What a nanobody needs at the helix-and-strand face of an EF-hand domain protein

This site asks a binder to do two jobs side by side. Part of it is greasy, with proline, alanine and phenylalanine carried on helices and a strand. Right next to that lie a lysine, an arginine, a histidine and stretches of exposed backbone, all of which prefer polar or charged partners. A good surface here has to switch character over very short distances.

The target is an EF-hand domain-containing protein from Trametes, and the binder is a nanobody. Structures and outcomes alike are computed, not measured: a model builds each interface, and the effect on binding is predicted by scoring it. Whether any of these designs really binds is unknown.

Target sequence: MSFYLKHRNFKVMASIFKISTGDRHSIRWEDFVHTMSALGFRYSTNKGSQRTFKPRRSELKPNFRCHEERQLDAYRQDVIAPKLTAHFGWTASSFKLKQ
Starting nanobody: QVQLQESGGGLVQPGGSLRLSCIASGRLSSIIAVGWFRQVPGKERTFVSGIDLRSGNTYYVNSVKGRFTISRDRAKNTVYLQMNSLKPEDTAVYYCAALDRETSDFYWGQGTQVTVSS

Predicted structure:
């Protein structure tokens, strides 16, 4: 399954999954949340810094949880990528730029 | 609630092989994936390989593709990492990690040292 994302959202996923050489950059939390919304998730807060991304159609996808950070640096992205792959089967090939 | 016990590390010459094991125990019903990270002193842990416990799909970082193979024995709650054609740059502490679907966090083992040296 492929997602077609506008530039703003595509840049986020391209960084996380290293779609092309040089795509890796620090990601603002707000941009990560905006991208997950475009991918079909509602965003909600939990205790402390814990945040939940709940699919709008819950029978299709599990919830994804992570701790909020102002910036997702390269290390956080390298930890997040395998988590997203395990939850949703996403890889670099899952995302394409919407024209 | 999840305990991971790694084994199989050691000293090996370049070109050699090692097989790492990770035995999982405790409350495993929410664990959706098991994998391996490695850490070199002064650097952060980096992903090496993972296996999705539902689909059986396997994943590898590019630098280990074709040399490392992840597998599992469901009956023993054990995940293996077969490491062939080892290089000095593979020298690291290897950590088993189990991903909890409910929290989206990893449980970590204690680490096992792998040293590739002539």
């Amino acid at each position: 399954m492929s997602f077609y994302l506008k530039h703003r959202n595509f840049k986020v996923m391209a960084s996380i999954f290293k779609i092309s050489t040089g795509d890796r950059h620090s990601i603002r939390w707000e941009d990560f949340v905006h991208t997950m919304s475009a991918l079909g998730f509602r965003y909600s807060t939990n205790k402390g810094s814990q945040r939940t991304f709940k699919p709008r159609r819950s029978e299709l996808k599990p919830n994804f949880r992570c701790h909020e950070e102002r910036q997702l640096d390269a290390y956080r992205q390298d930890v997040i990528a395998p988590k997203l792959t395990a939850h949703f089967g996403w890889t670099a090939s899952s995302f394409k730029l919407k024209q | 609630q999840v305990q991971l016990q790694e084994s199989g590390g050691g000293l090996v010459q370049p070109g050699g092989s090692l097989r790492l094991s990770c035995i999982a125990s405790g409350r495993l019903s929410s664990i959706i994936a098991v994998g391996w990270f490695r850490q070199v002193p002064g650097k952060e842990r980096t992903f090496v390989s993972g296996i999705d416990l539902r689909s059986g799909n396997t994943y590898y970082v590019n630098s280990v593709k074709g040399r490392f193979t992840i597998s599992r024995d469901r009956a023993k709650n054990t995940v293996y990492l077969q490491m062939n054609s080892l290089k000095p740059e593979d020298t690291a502490v290897y950590y088993c990690a189990a991903l909890d679907r409910e929290t989206s966090d990893f449980y970590w083992g204690q680490g096992t040292q792998v040293t590739v040296s002539s």

In the starting model, the binder's third CDR loop does much of the work. Its Ser104 lies against the target's Phe64 and Arg65 and hydrogen-bonds with Arg65, Lys83 and His87, while its Asp105 forms a salt bridge with the target's Lys83. Binder Ile32 and Leu99 cover the Ala86 and His87 area, Tyr59 in the second CDR reaches Thr85 and Thr91, and framework residues Glu44 and Phe47 meet Tyr75 and Pro82. Each round makes one or more replacements in the baseline, the best design so far.

Q: Thr103 sits in the third CDR loop, beside Ser104. What happens with p.Thr103Glu, which swaps a small neutral side chain for a longer, negatively charged one?

A: Predicted affinity falls sharply, and the baseline stays as it is. The original Thr103 only grazes the target's Arg65. With Glu103, the model no longer settles on a reliable placement, so there are no new contacts to read. An acid near an arginine sounds favorable, but any such attraction evidently doesn't rescue the interface.

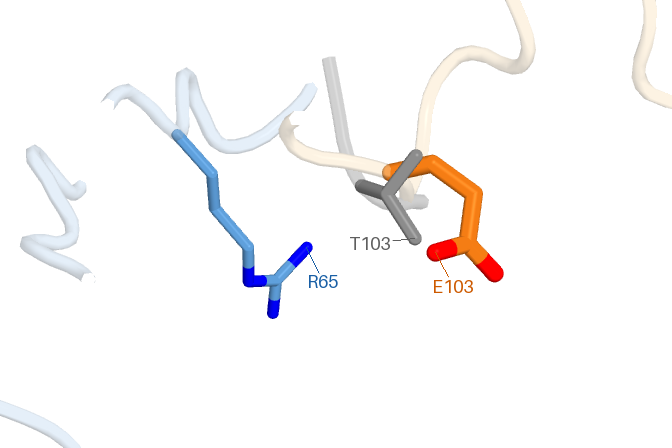
Close-up of p.Thr103Glu near target Arg65, with the old side chain in gray, the new one in orange and the target's residue in blue. In every panel, a dashed line is a polar contact in that particular model; only those that persist from model to model count as bonds in the text.

Q: Can the same loop carry more aromatic bulk, through p.Leu99Trp/p.Arg101Tyr/p.Ser104Trp?

A: This brings a large predicted loss, and the baseline is kept. Before the change, Leu99 touches Lys83 and His87, Arg101 rests on Pro62, and Ser104 holds its hydrogen bonds. Afterwards no trustworthy pose emerges. Trp104 is probably too bulky for a spot where a small polar residue sat, but the three replacements can't be separated.

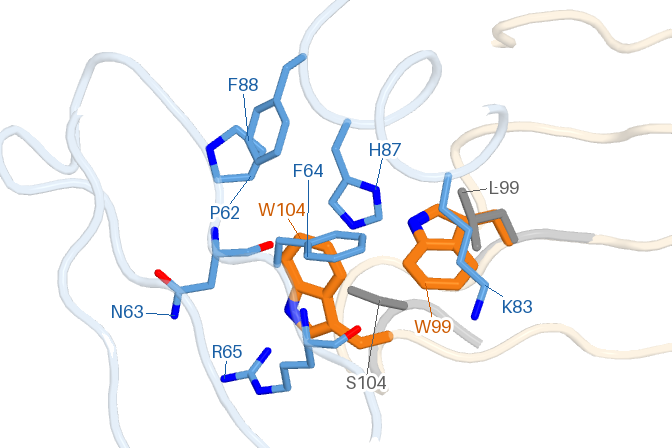
p.Leu99Trp and p.Ser104Trp laid onto the earlier design's pose, with target residues Phe64, Arg65, Lys83 and His87 among those drawn.

Q: What does p.Ile32Ser/p.Leu99Ile/p.Ser104Arg do, with a polar residue in the first CDR, a reshaped aliphatic one at 99 and a long positive one at 104?

A: The design is predicted to bind far worse, so the baseline is unchanged. Ile32 had covered Ala86 and His87, and Ser104 had bonded with Arg65, Lys83 and His87; the variant has no dependable pose to replace them. Arg104 brings positive charge close to the target's own arginine and lysine, a likely handicap, though the other two changes may contribute.

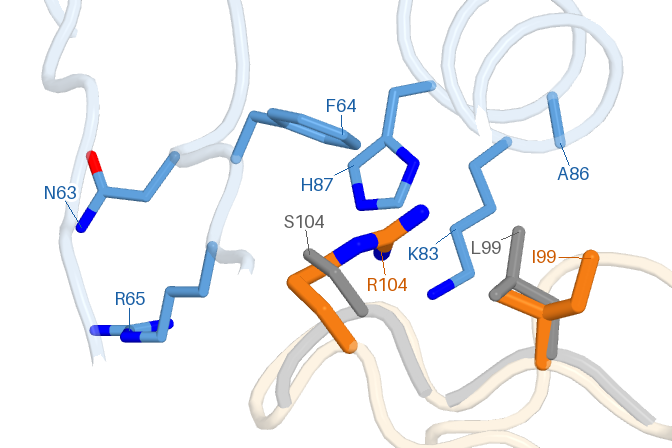
p.Leu99Ile and p.Ser104Arg laid onto the earlier design's pose, with target residues Arg65, Lys83, Ala86 and His87 among those drawn.

Q: How does the loop respond to p.Arg101Gln/p.Asp105Glu, which removes a positive charge at 101 and lengthens the acid at 105?

A: Predicted affinity rises, and this design becomes the new baseline. The contacts look much the same: Gln101 still rests on Pro62, as Arg101 did, and Glu105 keeps the salt bridge with Lys83. Losing a positive charge near a lysine- and arginine-bearing surface may help, but the pair was tested only together.

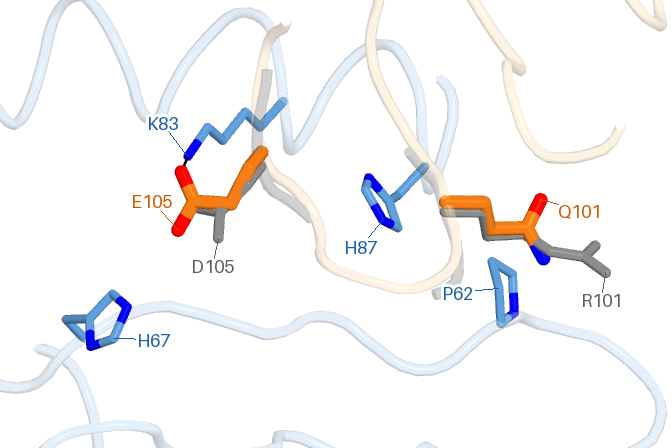
p.Arg101Gln and p.Asp105Glu with target residues Pro62, His67, Lys83 and His87.

Q: Ala33 lies in the first CDR, close to the target's Ala86. What does p.Ala33Phe change?

A: A predicted gain follows, and Phe33 joins the baseline. Ala33 scarcely met Ala86, whereas Phe33 lies firmly against it, plausibly because the larger hydrophobic ring covers more of this greasy patch. Nearby, the Arg54 side chain now hydrogen-bonds to the backbone of His87, Tyr59 reaches Gly89, and Leu99 moves from Lys83 onto Ala86. Ile32 gives up its own contact with Ala86.

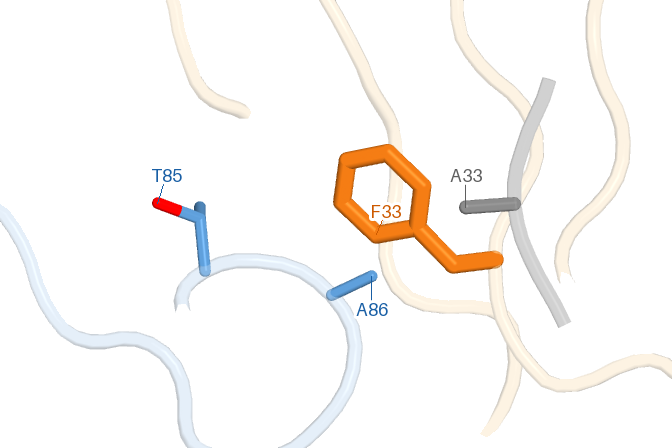
p.Ala33Phe with target residues Thr85 and Ala86.

Q: What comes of p.Ser30Asn/p.Val34Ile/p.Glu102Tyr, two changes in the first CDR and one in the third?

A: The trio is predicted to bind better and is carried forward as the baseline. The contacts don't say why. Neither residue 30 nor residue 34 holds the target steadily before or after, and residue 102 keeps the same hydrogen bond from its own backbone to Arg65. No single replacement can claim the gain.

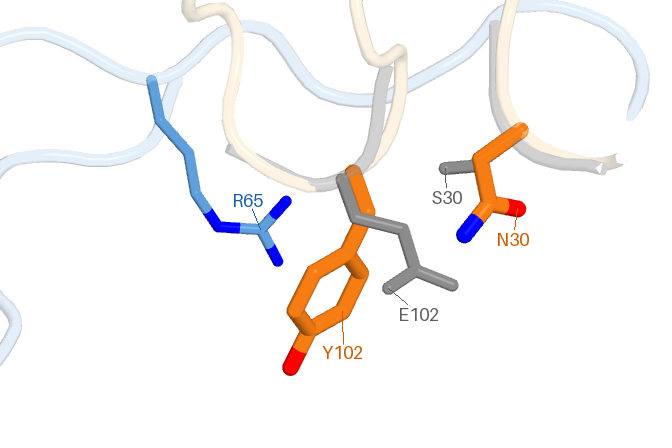
p.Ser30Asn and p.Glu102Tyr with target residue Arg65.

Q: Does the interface tolerate trimmer aliphatic packing, with p.Tyr59Val/p.Leu99Ile?

A: Predicted affinity drops steeply, and the baseline stands. Tyr59 had touched Thr85, Gly89 and Thr91; Val59 keeps only Gly89, as might be expected of a smaller side chain. Ile99 holds on to Ala86 and His87 and even adds Lys83, so its listed contacts show no deficit. Elsewhere Glu44 loses Tyr75, and Phe47 trades Pro82 for Thr85. The two changes remain entangled.

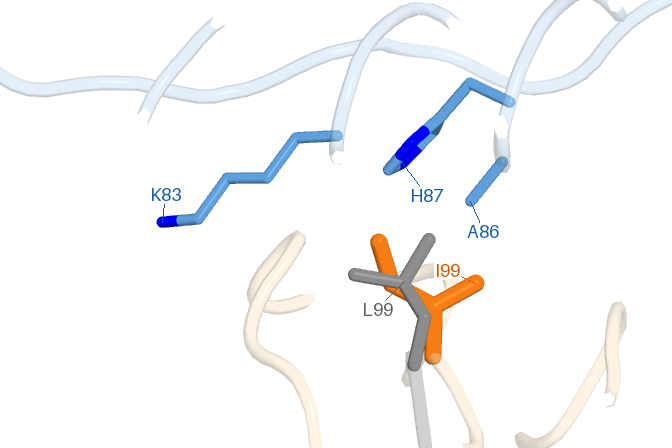
p.Leu99Ile with target residues Lys83, Ala86 and His87.

Q: What if three positions become smaller or simpler in their polar chemistry, with p.Arg54Lys/p.Tyr59Ser/p.Tyr102Asn?

A: A large predicted loss results, and nothing is carried forward. The Arg54 side chain had hydrogen-bonded to the backbone of Ala86 and His87; Lys54 keeps neither bond and only skims Leu60. Ser59 is left with a faint touch on Gly89, while Asn102 retains the backbone bond to Arg65. Lost contacts at 54 and 59 probably matter, in proportions this test can't settle.

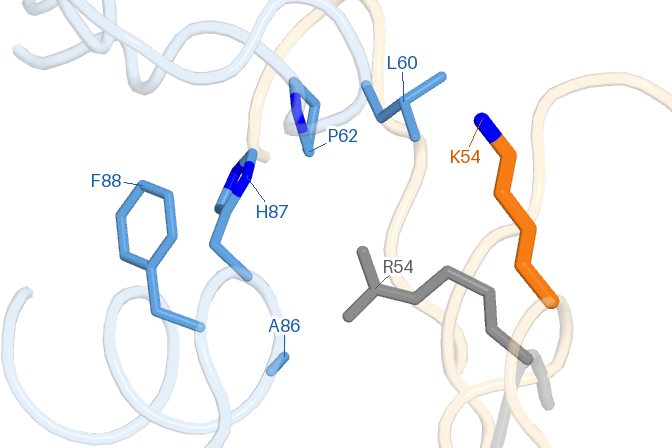
p.Arg54Lys with target residues Leu60, Pro62, Ala86, His87 and Phe88.

Q: How does the baseline take p.Leu53Thr/p.Gln101Pro/p.Tyr102Asp?

A: Much worse, according to the prediction, so the baseline holds. Yet the listed contacts survive: Pro101 still rests on Pro62, Asp102 keeps its backbone bond to Arg65, and residue 53 has no steady partner either way. The contacts therefore leave this fall unexplained.

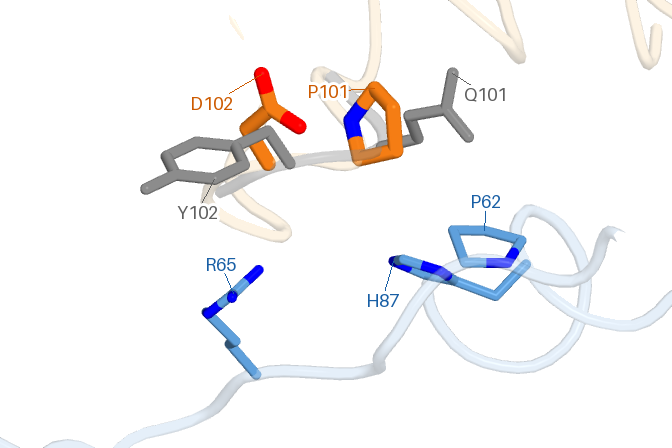
p.Gln101Pro and p.Tyr102Asp with target residues Pro62, Arg65 and His87.

Q: What does p.Phe33Met/p.Leu99Arg/p.Ser104Ala do, changing a ring, an aliphatic side chain and a hydroxyl at once?

A: The predicted affinity collapses and the baseline remains. Phe33 and Leu99 had both covered Ala86, and Ser104 had supplied its hydrogen bonds; the variant finds no convincing pose. Ala104 is small enough but has no hydroxyl to hydrogen-bond with, one plausible cause among three changes.

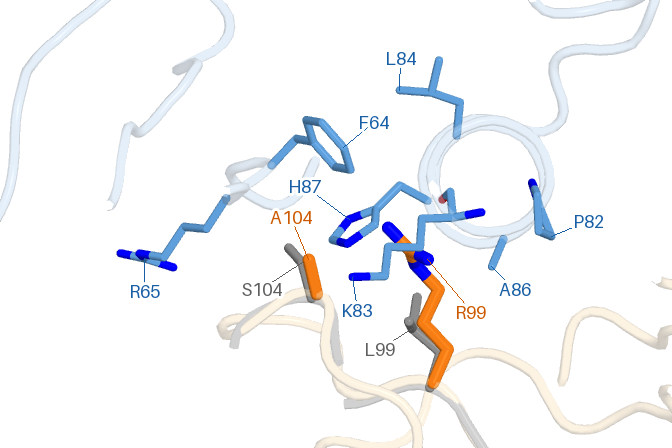
p.Leu99Arg and p.Ser104Ala laid onto the earlier design's pose, with target residues Arg65, Lys83, Ala86 and His87 among those drawn.

Q: Tyrosine combines a ring with a hydroxyl. Does it suit both positions in p.Phe33Tyr/p.Ser104Tyr?

A: Not by this prediction, which shows a severe loss and leaves the baseline alone. The model can't place the variant reliably, so the contacts of Phe33 with Ala86 and of Ser104 with its several partners have no clear successors. Tyr104 keeps a hydroxyl but adds much bulk, which may be the trouble, although Tyr33 changes too.

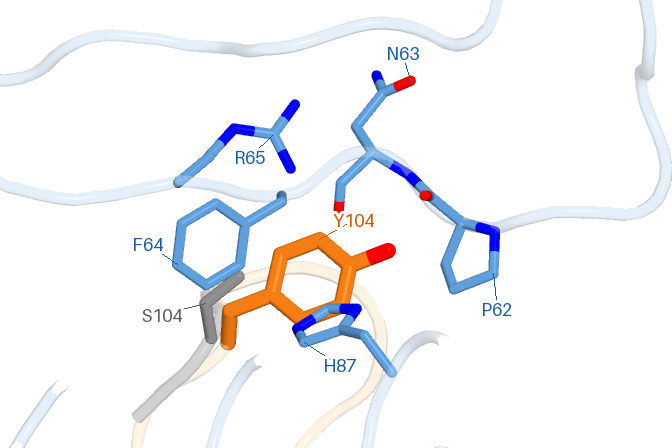
p.Ser104Tyr laid onto the earlier design's pose, with target residues Pro62, Asn63, Phe64, Arg65 and His87.

Q: Position 103 comes up once more, now with a positive charge. What does p.Thr103Lys do?

A: Predicted binding weakens greatly, and Thr103 stays in the baseline. Lys103 skirts Arg65 as lightly as Thr103 did, but neighboring Ser104 loses its contact with Phe64. Like charges near Arg65 may be unfavorable; since the acid also failed here, a long charged side chain of either sign seems a poor fit.

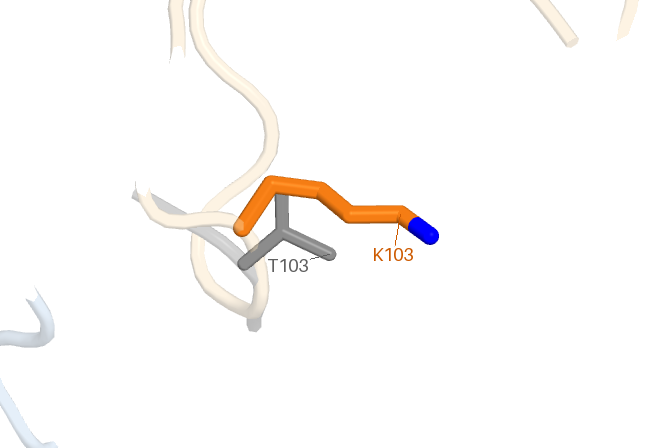
p.Thr103Lys, with no target residue close enough to be drawn.

Q: What does the single replacement p.Phe33Ile show about the ring at 33?

A: It costs a great deal of predicted affinity, so Phe33 remains. Phe33 lies against Ala86, while the Ile33 variant gives no settled pose. Because nothing else changes, the loss belongs to this replacement. Isoleucine is also hydrophobic, so greasiness alone appears insufficient; the aromatic ring's size or shape probably counts.

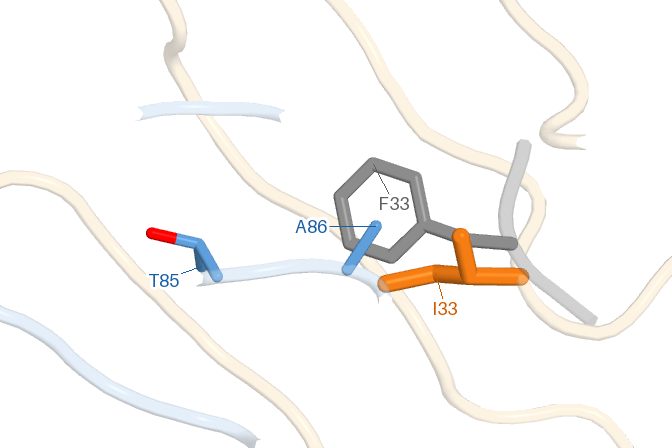
p.Phe33Ile with target residues Thr85 and Ala86.

Q: What follows from p.Tyr59Leu/p.Ser104Tyr/p.Glu105Arg, which includes a charge reversal at 105?

A: A heavy predicted loss, with the baseline retained. Glu105 had formed a salt bridge with Lys83, and Arg105 would put positive against positive, a likely penalty. Tyr59 and Ser104 also lose their established contacts as the pose becomes unreliable, so the blame can't be divided.

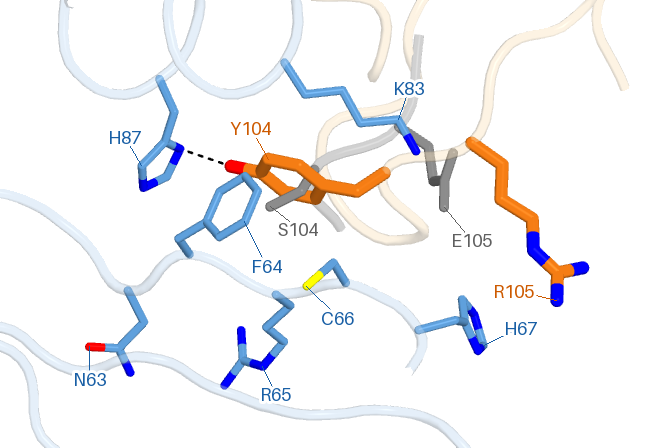
p.Ser104Tyr and p.Glu105Arg, with target residues Phe64, Arg65, Lys83 and His87 among those drawn.

Q: And p.Phe33Pro/p.Tyr59Pro/p.Ser104Tyr, with two prolines and a tyrosine?

A: Predicted affinity again falls a long way, and the baseline is untouched. Both prolines replace aromatic side chains, one that covered Ala86 and one that spanned Thr85, Gly89 and Thr91. No believable pose replaces those contacts. Losing both rings is a reasonable suspect, alongside the bulk at 104.

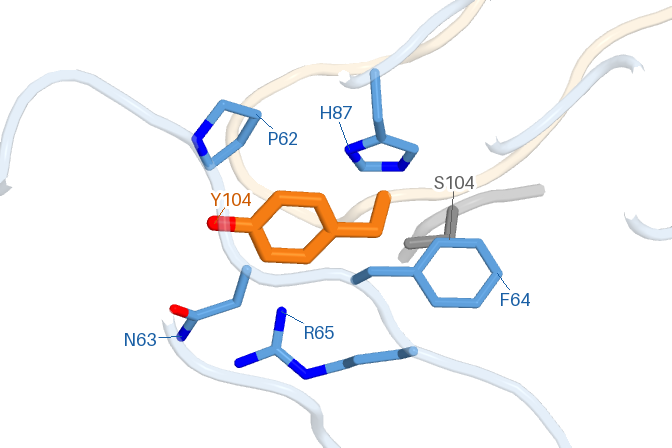
p.Ser104Tyr laid onto the earlier design's pose, with target residues Pro62, Asn63, Phe64, Arg65 and His87.

Q: How does p.Tyr59Arg/p.Ser104Ala fare, with a charge in the second CDR and a missing hydroxyl in the third?

A: Far worse than the baseline, by prediction, so neither change is kept. Tyr59's contacts and Ser104's hydrogen bonds have no dependable replacements in the model. Ala104 can't make the side-chain bonds that serine made, which may explain part of the loss; Arg59 may account for the rest.

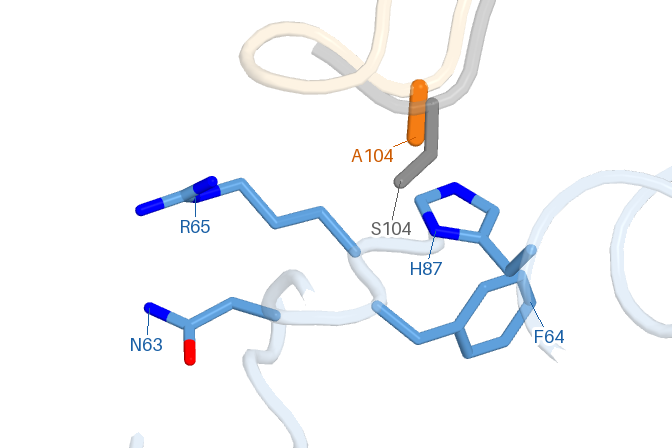
p.Ser104Ala laid onto the earlier design's pose, with target residues Asn63, Phe64, Arg65 and His87.

Q: Glutamine is close to glutamate in size but carries no charge. What does p.Glu105Gln reveal?

A: The predicted loss is large, and Glu105 stays. The salt bridge with Lys83 disappears, leaving Gln105 only a light brush against that lysine. With a single replacement of similar size, the missing negative charge is the likeliest reason.

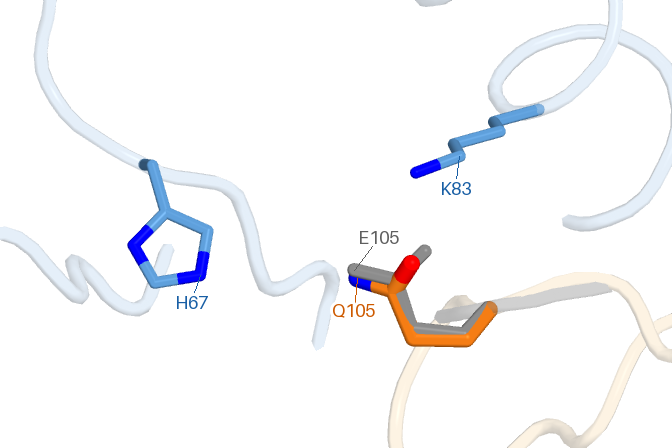
p.Glu105Gln with target residues His67 and Lys83.

Q: Would a larger aromatic serve at 59, with p.Tyr59Trp?

A: It is predicted to bind much less well, and the baseline keeps Tyr59. Trp59 loses Thr85 and only lightly meets Gly89 and Thr91, while Arg54 loses its hydrogen bond to the backbone of His87. Being aromatic is evidently not enough here; tryptophan's different size and shape probably suit the spot less well.

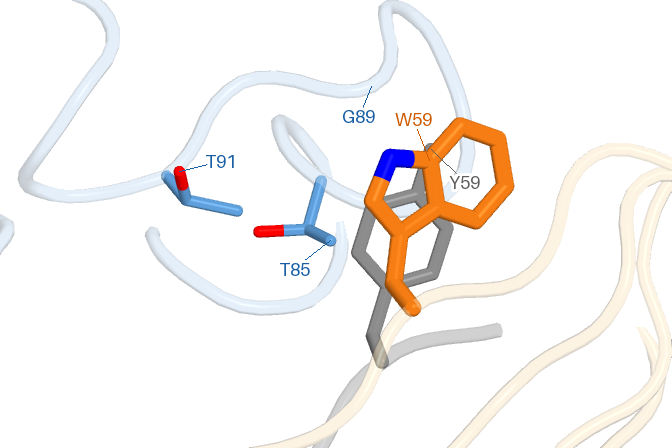
p.Tyr59Trp with target residues Thr85, Gly89 and Thr91.

The best design overall is the baseline that has stood since p.Ser30Asn/p.Val34Ile/p.Glu102Tyr, which also carries p.Ala33Phe and p.Arg101Gln/p.Asp105Glu. Its predicted gain over the starting nanobody is large.

Final nanobody: QVQLQESGGGLVQPGGSLRLSCIASGRLSNIIFIGWFRQVPGKERTFVSGIDLRSGNTYYVNSVKGRFTISRDRAKNTVYLQMNSLKPEDTAVYYCAALDQYTSEFYWGQGTQVTVSS

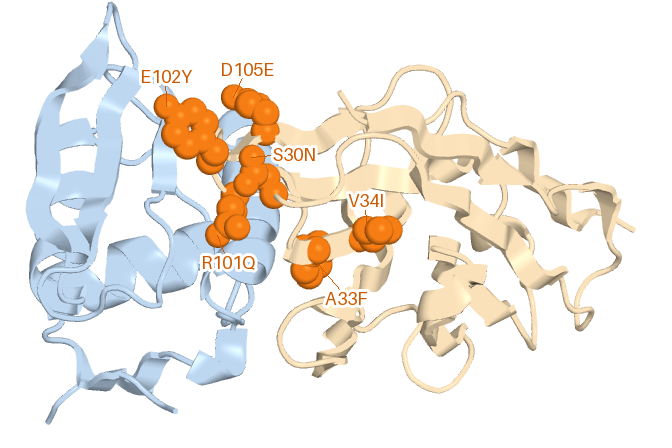
The whole final complex, with the target in pale blue, the binder in pale orange and the side chains that differ from the start as orange spheres.

So what does this target want from a binder? The predictions favor a phenylalanine at 33 against the target's Ala86: it beats alanine and isoleucine in single replacements, and methionine, tyrosine and proline fare badly in combinations. They favor an acid at 105 to pair with Lys83, since removing the charge alone is costly. Glutamate is the acid in the best design, but its advantage over aspartate was never isolated.

Tyrosine looks best at 59, where it meets Thr85, Gly89 and Thr91. Tryptophan fails there alone, and the smaller, aliphatic or charged choices fail in company. At 104, a small side chain with a hydroxyl seems to fit: alanine, tyrosine, tryptophan and arginine all appear in losing designs, though never by themselves. Thr103 is best left alone, as either charge there is predicted to hurt.

The evidence is softer elsewhere. Leucine at 99 and arginine at 54 make useful contacts, but their replacements were tested only in groups. Gln101 and Tyr102 arrived in winning groups, so their own shares are unknown. Overall, the predictions favor hydrophobic cover over Ala86, negative charge facing Lys83 and compact polarity beside Arg65 and His87, and they warn against bulk or misplaced charge in the third CDR loop.